Designing a nanobody against a Gluconobacter RelE/ParE family toxin

The target is a RelE/ParE family toxin from a type II toxin-antitoxin system of Gluconobacter. The site spans hydrophobic and basic residues on its strands, neighboring loops and a charged stretch of helix.

Target sequence, possibly one domain of the protein: MSKLQTVVELPEFIKRVRALMSDDDRMALINMLAAMPDAGISLGGGLRKVRFSREGGGKRGGYRTLYVFGGRQMPLFLLTVFAKNYK

Starting nanobody: ELQLVESGGGLVQAGGSLTVSCAASGFSSDGDLDHWSRQAPGKERELVATILEDGFTFYADTVKGRFTISRDNAKNTLYLQMNSLKPEDTAMYYCARIRLYSDDLTYWGQGTQVTVSG

Structure prediction before any mutation:
């Protein structure tokens, strides 16, 4: 049976996501990772990066999320999020 | 050339302390996320500690309360202070830098061996 992954938002992620995303986009990101916790690119040691695009916004308004996923027996921890075009 | 070089590993008795360092050279800015990971023989590499550019830290449960990650931006050096060391902490320790806002790449050091006896 495929079970949804427990997702935990860390304080840094909460701070940044409130500045960057609507509640709908935040929930879509969380739901995506709950269903597919290995969707992102592995950065080693359980650290992963995933790209997420805004609803209807295309790729230039997208976001990158860093998270820790060490297996389905532990929570997935959302570390931080940043906008693609921030620089 | 962009480089991370670990140092400070060695042999230490259980209950002891050790600081490992990671010198960053050639980087024009700190990483958006810097971290220490470790790999024991026959095991997968595991995350130990992270530090974000704004100073936020995250620790694996197995090291929480015993290890401290820190960064001296003026010296371009990442540190891991390891206290109350256990034989289970024996591993090759790697530092890494993730540059999300620059080239979107992860840079790794070559590792430094920490061996805890006793």
């Amino acid at each position: 049976m495929s079970k949804l992954q427990t997702v935990v938002e860390l304080p840094e992620f909460i701070k940044r996501v409130r500045a960057l995303m609507s509640d709908d986009d935040r929930m879509a990101l969380i739901n995506m990772l709950a269903a597919m916790p290995d969707a992102g690119i592995s950065l080693g040691g359980g650290l992963r990066k995933v790209r997420f695009s805004r609803e209807g916004g295309g790729k230039r308004g997208g976001y990158r999320t860093l998270y820790v996923f060490g297996g389905r027996q532990m929570p997935l921890f959302l570390l931080t999020v940043f906008a693609k075009n921030y620089k | 050339e962009l480089q991370l070089v670990e140092s400070g590993g060695g042999l230490v008795q259980a209950g002891g302390s050790l600081t490992v360092s990671c010198a960053a050279s050639g980087f024009s800015s700190d990483g958006d996320l810097d971290h220490w990971s470790r790999q024991a023989p026959g095991k997968e590499r595991e995350l130990v500690a992270t530090i974000l550019e704004d100073g936020f830290t995250f620790y694996a449960d197995t090291v929480k309360g015993r290890f401290t990650i820190s960064r001296d931006n003026a010296k371009n050096t990442l540190y891991l202070q390891m206290n109350s060391l256990k034989p289970e902490d024996t591993a090759m320790y790697y530092c890494a830098r993730i540059r999300l806002y620059s080239d979107d790449l992860t840079y790794w050091g070559q590792g430094t061996q920490v061996t805890v006896s006793g």

All structures and outcomes here are computed predictions, untested by experiment. Numbering is sequential along each chain, not by an antibody scheme. Changed residues always belong to the binder, and their contact partners to the target. Each candidate is made from the incumbent, the best design so far.

1. Binder L33 in CDR1 rests on target L66, and F58 in CDR2 covers a hydrophobic patch of L10, V68, F77 and L79. In CDR3, S102 has no stable partner and T106 grazes L43. Does L33R+F58Y+S102D+T106R make a better predicted binder? No, a far worse one. No reliable pose emerges, so contacts cannot explain the loss, though burying arginine's charge beside L66 may be costly.

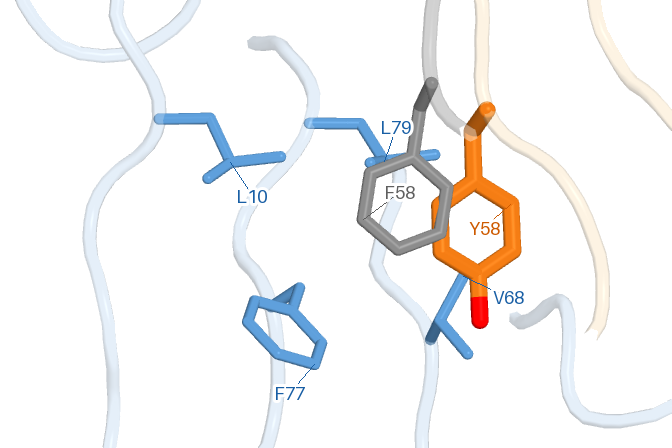
F58Y beside target L10, V68, F77 and L79, with the old side chain gray, the new one orange and target residues blue. Throughout, dashed lines are the polar contacts of just the one model drawn; only those that persist from model to model count as bonds in the text.

2. Binder F56 lies against target L10, P11 and E12, F58 against the hydrophobic patch, I98 against L43 and L47, and Y101 against F82 and Y86. What does F56G+F58Y+I98V+Y101L do to the modelled strength of the complex? It weakens it. Y58 and L101 keep the old partners, but G56 makes no lasting contact and V98 loses target L47. Thinner hydrophobic coverage may be responsible, though no change is isolated.

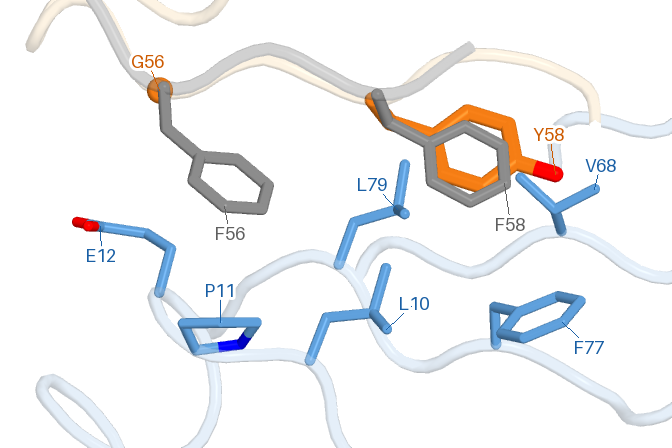
F58Y and F56G with target L10, P11, E12, V68, F77 and L79.

3. Binder E53 brushes target R16, F58 covers the patch, L100 leans on L66 and F82, and S102 is unengaged. True or false: E53G+F58N+L100I+S102G strengthens predicted binding. False; it gets much weaker. The binder cannot be placed with confidence. One plausible cause is that small, polar asparagine is a poor substitute for a ring on a nonpolar surface.

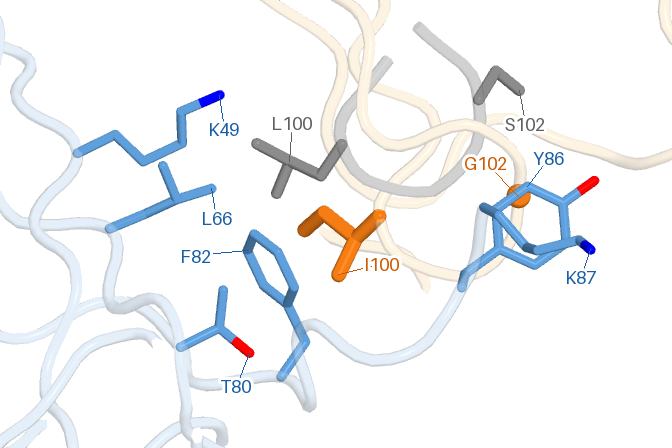
L100I and S102G with target K49, L66, T80, F82, Y86 and K87.

4. Binder F56 and F58 meet around target L10, Y101 touches F82 and Y86, and D104 forms salt bridges with K49 and R51. True or false: F56N+F58K+Y101L+D104E is predicted to bind less tightly than the incumbent. True, far less tightly. There is no dependable pose to inspect, but lysine at 58 would bring a charge to the hydrophobic patch, which probably suits it badly.

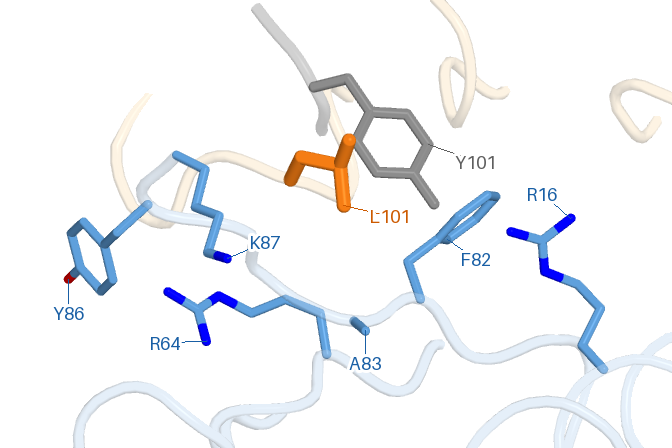
Y101L with target R16, R64, F82, A83, Y86 and K87.

5. Binder F56 still contacts target L10, P11 and E12, L100 contacts L66 and F82, Y101 contacts F82 and Y86, and T106 skims L43. Can F56G+L100I+Y101L+T106Q out-bind the incumbent in the prediction? Yes, it can, and it becomes the incumbent. The G56 backbone hydrogen-bonds to E12. I100 keeps the old partners and adds T65 and a backbone hydrogen bond to R64, while L101 retains F82. Q106 lies along L43 and hydrogen-bonds to its backbone, plausibly because glutamine reaches farther than threonine. Together these bonds may outweigh the lost salt bridge between binder D104 and target K49.

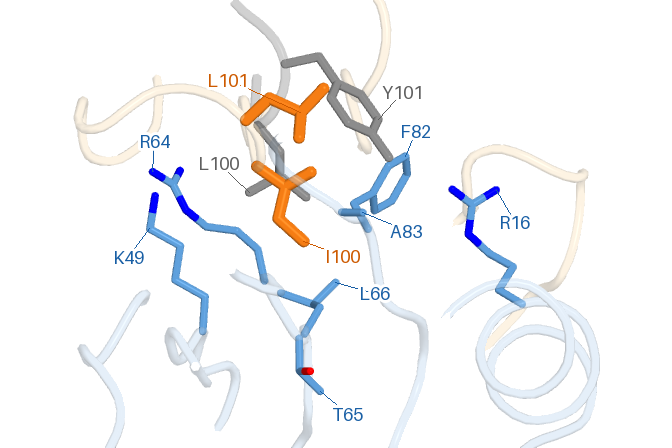
L100I and Y101L with target K49, R64, T65, L66, F82 and A83.

6. Binder L52 touches target E12 and L79, the E53 and D54 backbones bond to E12, D54 pairs with R16, and F58 covers the patch. Would L52D+E53D+D54S+F58Y be expected to bind better or worse than the incumbent? Neither; about the same, so it is not carried forward. D53 now pairs with R16, S54 hydrogen-bonds to E12, and Y58 keeps the patch. The new bonds may be offset by repulsion, since D52 and D53 both lie near acidic E12.

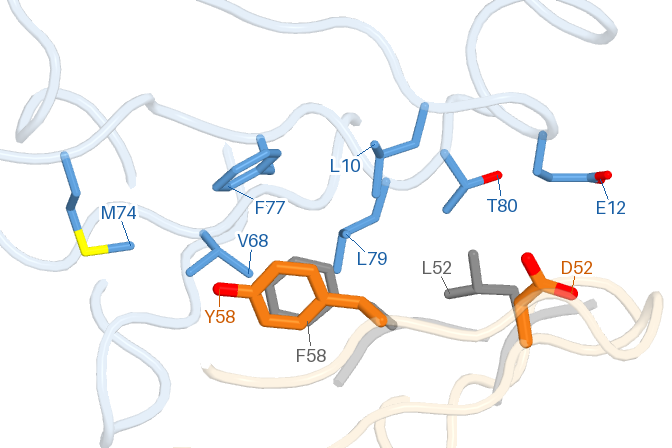
F58Y and L52D with target L10, E12, V68, F77, L79 and T80.

7. Binder L33 and L101 now both touch target F82, R99 grazes K49, and the S102 backbone bonds to K49 and R64. Does L33F+R99D+L101F+S102Y make a better predicted binder? No, a worse one. F33 spreads over L66, T80 and F82, but D99 only brushes K49, F101 only brushes K84, and Y102 loses the backbone bonds. Extra packing in CDR1 apparently cannot make up for a loosened CDR3.

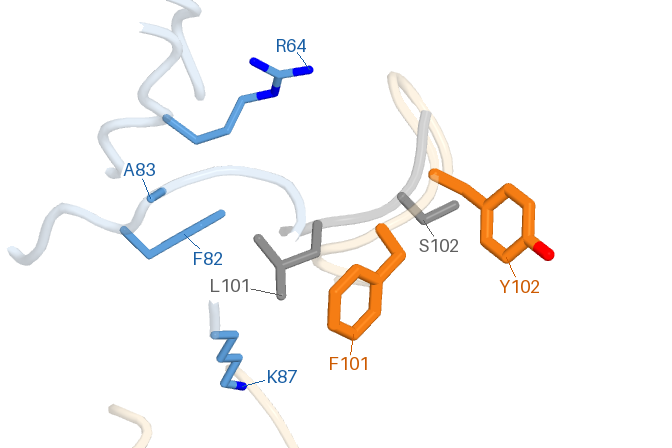
L101F and S102Y with target R64, F82, A83 and K87.

8. Binder G31 in CDR1 scarcely reaches target F82, and F58 sits on the patch. What does G31P+F58Y do to the computed strength of the complex? It strengthens it, and both changes are kept. P31 nestles against F82 and Y86, Y58 holds the same patch, and the backbones of binder R99 and I100 gain bonds to target K49. Proline may help by stiffening the loop and offering a nonpolar ring to the aromatic pair, though its share cannot be separated from tyrosine's.

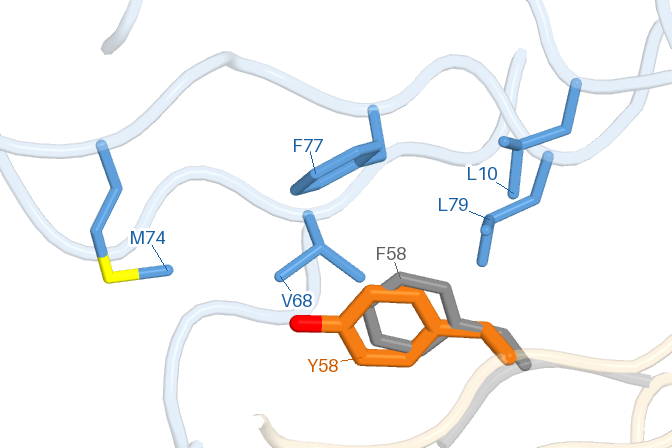
F58Y with target L10, V68, M74, F77 and L79.

9. Binder D54 lies against the like-charged target E12, and the R99 backbone bonds to K49. True or false: D54G+R99E strengthens predicted binding. False; it gets weaker. G54 hardly meets E12, E99 loses the K49 bond, and binder P31 leaves target F82 and Y86. Any relief from charge repulsion seems too small to repay those losses.

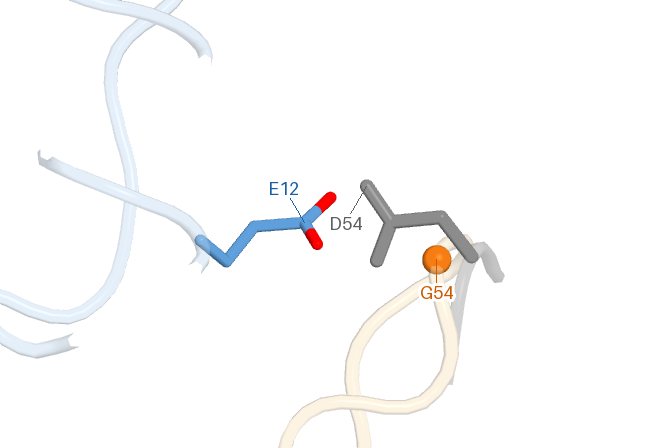
D54G beside target E12.

10. Binder T50 brushes target L79, and L101 rests against R64 and Y86. True or false: T50S+L101D is modelled to bind less tightly than the incumbent. True, it is. S50 still brushes L79, but D101 finds no stable partner, and binder P31 slips off target F82 and Y86. Despite the nearby arginine, this spot appears to reward nonpolar surface over a short acidic side chain.

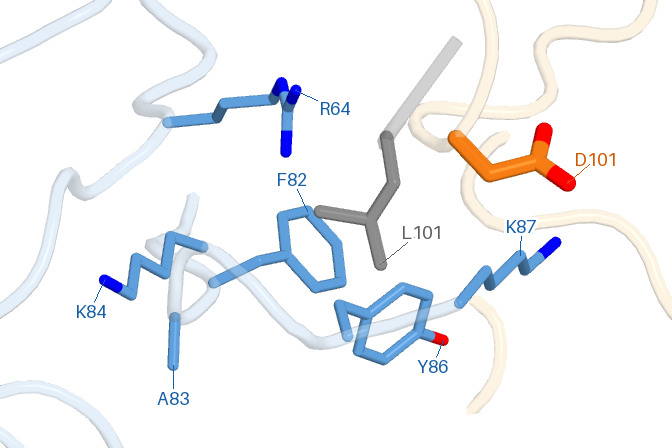
L101D with target R64, F82, A83, K84, Y86 and K87.

11. Binder T57 lightly touches target L10, and Q106 hydrogen-bonds to the L43 backbone. Can T57P+Q106D beat the incumbent's predicted affinity? No, it falls short. P57 has no lasting contact, D106 merely grazes L43, and binder I100 loses its bond to target K49. Aspartate is shorter than glutamine and lacks its amide donor, which may explain the missing L43 bond; proline could also disturb CDR2.

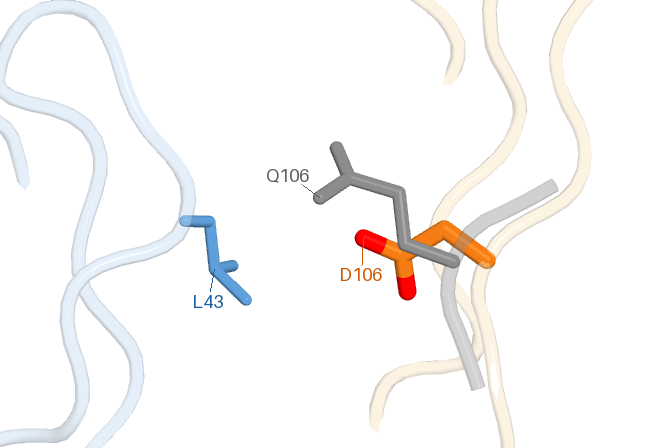
Q106D beside target L43.

12. Binder L33 touches target L66, and Y58 covers the patch. Would L33Y+Y58R be expected to bind better or worse than the incumbent? Far worse. Y33 gains hydrogen bonds to E12 and T80, but R58 keeps only L10 and F77, and binder framework residue L47 also loses target V68. Uncovering V68 and L79 probably costs more than the new bonds return.

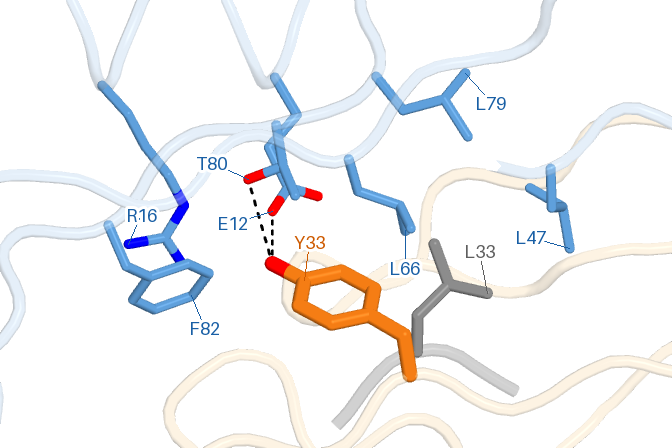
L33Y with target E12, R16, L47, L66, L79, T80 and F82.

13. Binder P31 sits against target F82 and Y86, G56 skims E12, Y58 covers the patch, and the S102 backbone bonds to K49. Does P31V+G56Y+Y58M+S102L make a better predicted binder? No, a much worse one. Its placement is too uncertain to read contacts from. Losing the rings at 31 and 58 may spoil the fit even though both replacements are hydrophobic.

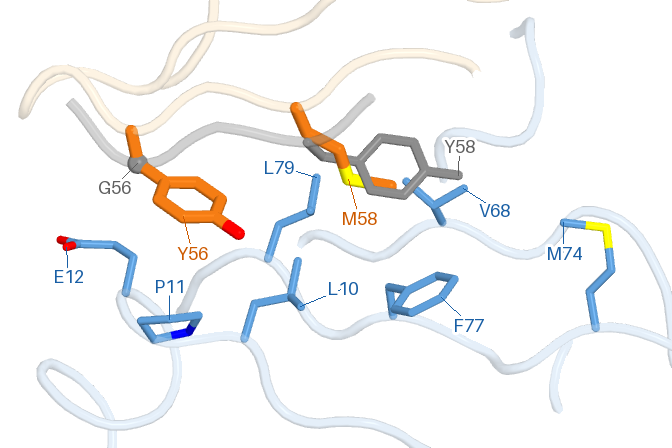
Y58M and G56Y with target L10, P11, E12, V68, F77 and L79.

14. Binder G56 and T57 graze target E12 and L10 respectively, I98 contacts L43 and L47, and I100 contacts L66 and F82 while bonding to K49. What does G56Q+T57G+I98E+I100A do to the modelled strength of the complex? It weakens it greatly. No trustworthy pose results, but a charge at 98 and a mere methyl group at 100 would plausibly strip CDR3 of its hydrophobic anchors.

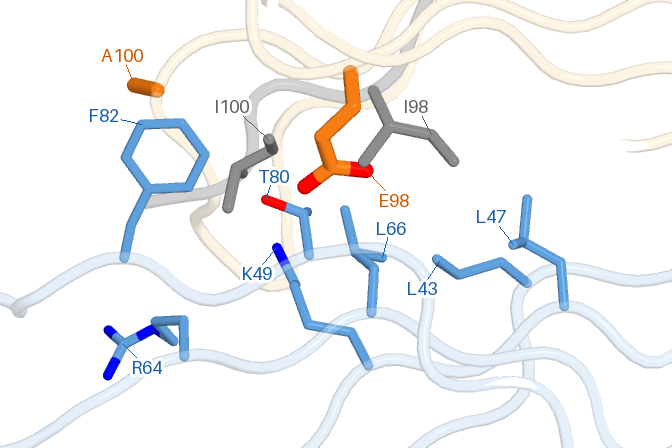
I100A and I98E laid onto the earlier design's pose, with target L43, L47, K49, L66 and F82.

15. Binder P31 meets target F82 and Y86, L33 meets L66, D54 lies against E12, and I100 touches L66, F82 and K49. True or false: P31W+L33F+D54R+I100W strengthens predicted binding. False; it gets far weaker. W31 and F33 reach additional residues, but W100 abandons L66 and K49, shifting toward A83, K84 and K87, and R54 sits near the like-charged R16. Binder Y58 loses target L10, and binder I98 loses target L47. The bulky rings may be prying established contacts apart.

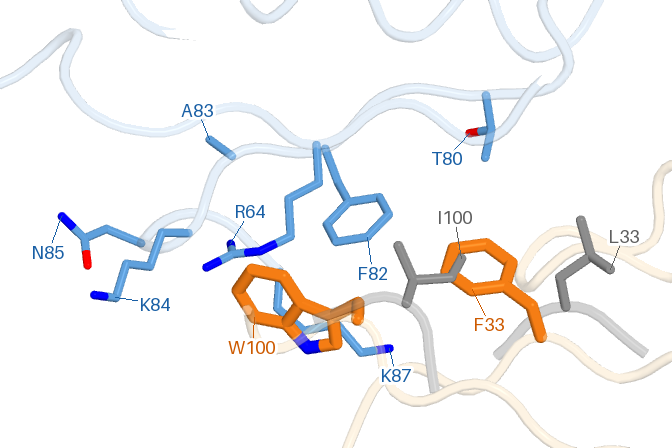
I100W and L33F with target R64, T80, F82, A83, K84 and K87.

16. Binder S29, D32 and E53 have no stable partners, while L52 presses against target E12 and T80. True or false: S29D+D32N+L52S+E53S is predicted to bind less tightly than the incumbent. False; it is predicted to bind more tightly, and it takes over. S52 hydrogen-bonds to E12, S53 grazes F82, and D29 and N32 stay unengaged. Binder D54 regains its salt bridge to target R16, and binder G56 its backbone bond to E12. A small hydroxyl probably suits that glutamate better than leucine does, although the other changes may contribute.

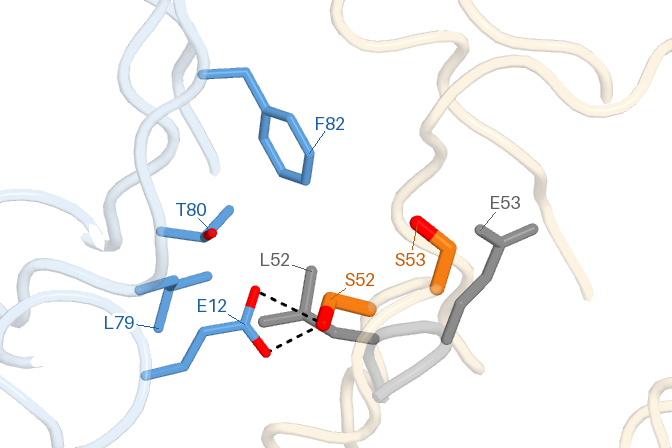
L52S and E53S with target E12, L79, T80 and F82.

17. Binder P31 contacts target F82 and Y86, S52 bonds to E12, Y58 covers the patch, and L101 touches R64 and Y86. Can P31A+S52D+Y58F+L101F out-bind the incumbent in the prediction? No, it falls far short. F58 holds the patch, but neither A31 nor F101 reaches Y86. D52 replaces a hydrogen bond with a like charge beside E12, and binder G56 loses its bond there too. Since D52 is tolerated in candidate 6, the combined losses are a likelier cause than that charge alone.

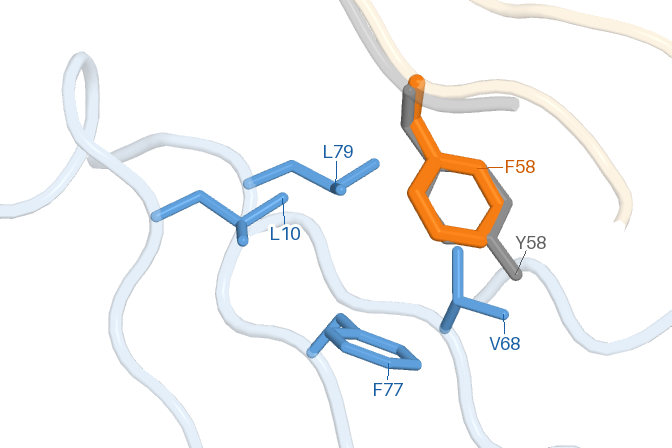
Y58F with target L10, V68, F77 and L79.

The best design is candidate 16, which has a confidently modelled interface and is predicted to bind far better than the start. It accumulates F56G+L100I+Y101L+T106Q, G31P+F58Y and S29D+D32N+L52S+E53S.

Final sequence: ELQLVESGGGLVQAGGSLTVSCAASGFSDDPNLDHWSRQAPGKERELVATISSDGGTYYADTVKGRFTISRDNAKNTLYLQMNSLKPEDTAMYYCARIRILSDDLQYWGQGTQVTVSG

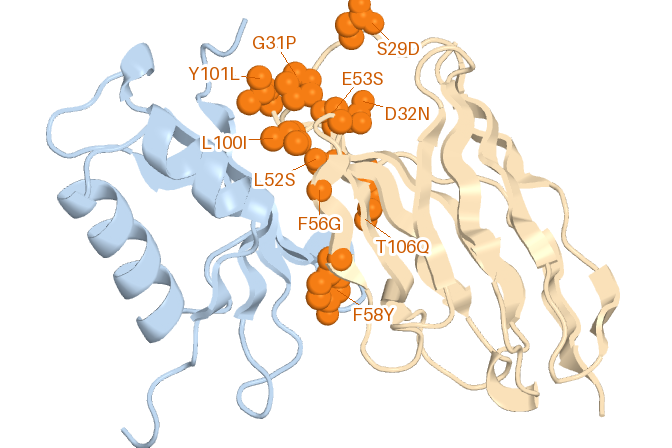
The final complex, with the target pale blue, the binder pale orange and side chains that differ from the start as orange spheres.

The predictions favor a binder that covers the target's nonpolar surfaces with well-fitted side chains. That means an aromatic ring, tyrosine or phenylalanine, at binder position 58 over target L10, V68, F77 and L79, and medium-sized aliphatic residues at 33, 98 and 100 over target L43, L47, L66 and F82. Proline at 31 and leucine at 101 suit the edge around target F82 and Y86.

Around this core, they favor hydrogen bonds: binder S52 and the G56 backbone to target E12, the CDR3 backbone to target K49, and binder Q106 to the target L43 backbone. Binder D54 pairs with target R16, and binder D103 with target R51 and R64.

They disfavor candidates with a nonaromatic residue at 58, acids at 98, 99, 101 or 106, or bulky rings at 31, 33 and 100, even where those rings add contacts. Because every candidate combines changes, each single-position preference remains an inference.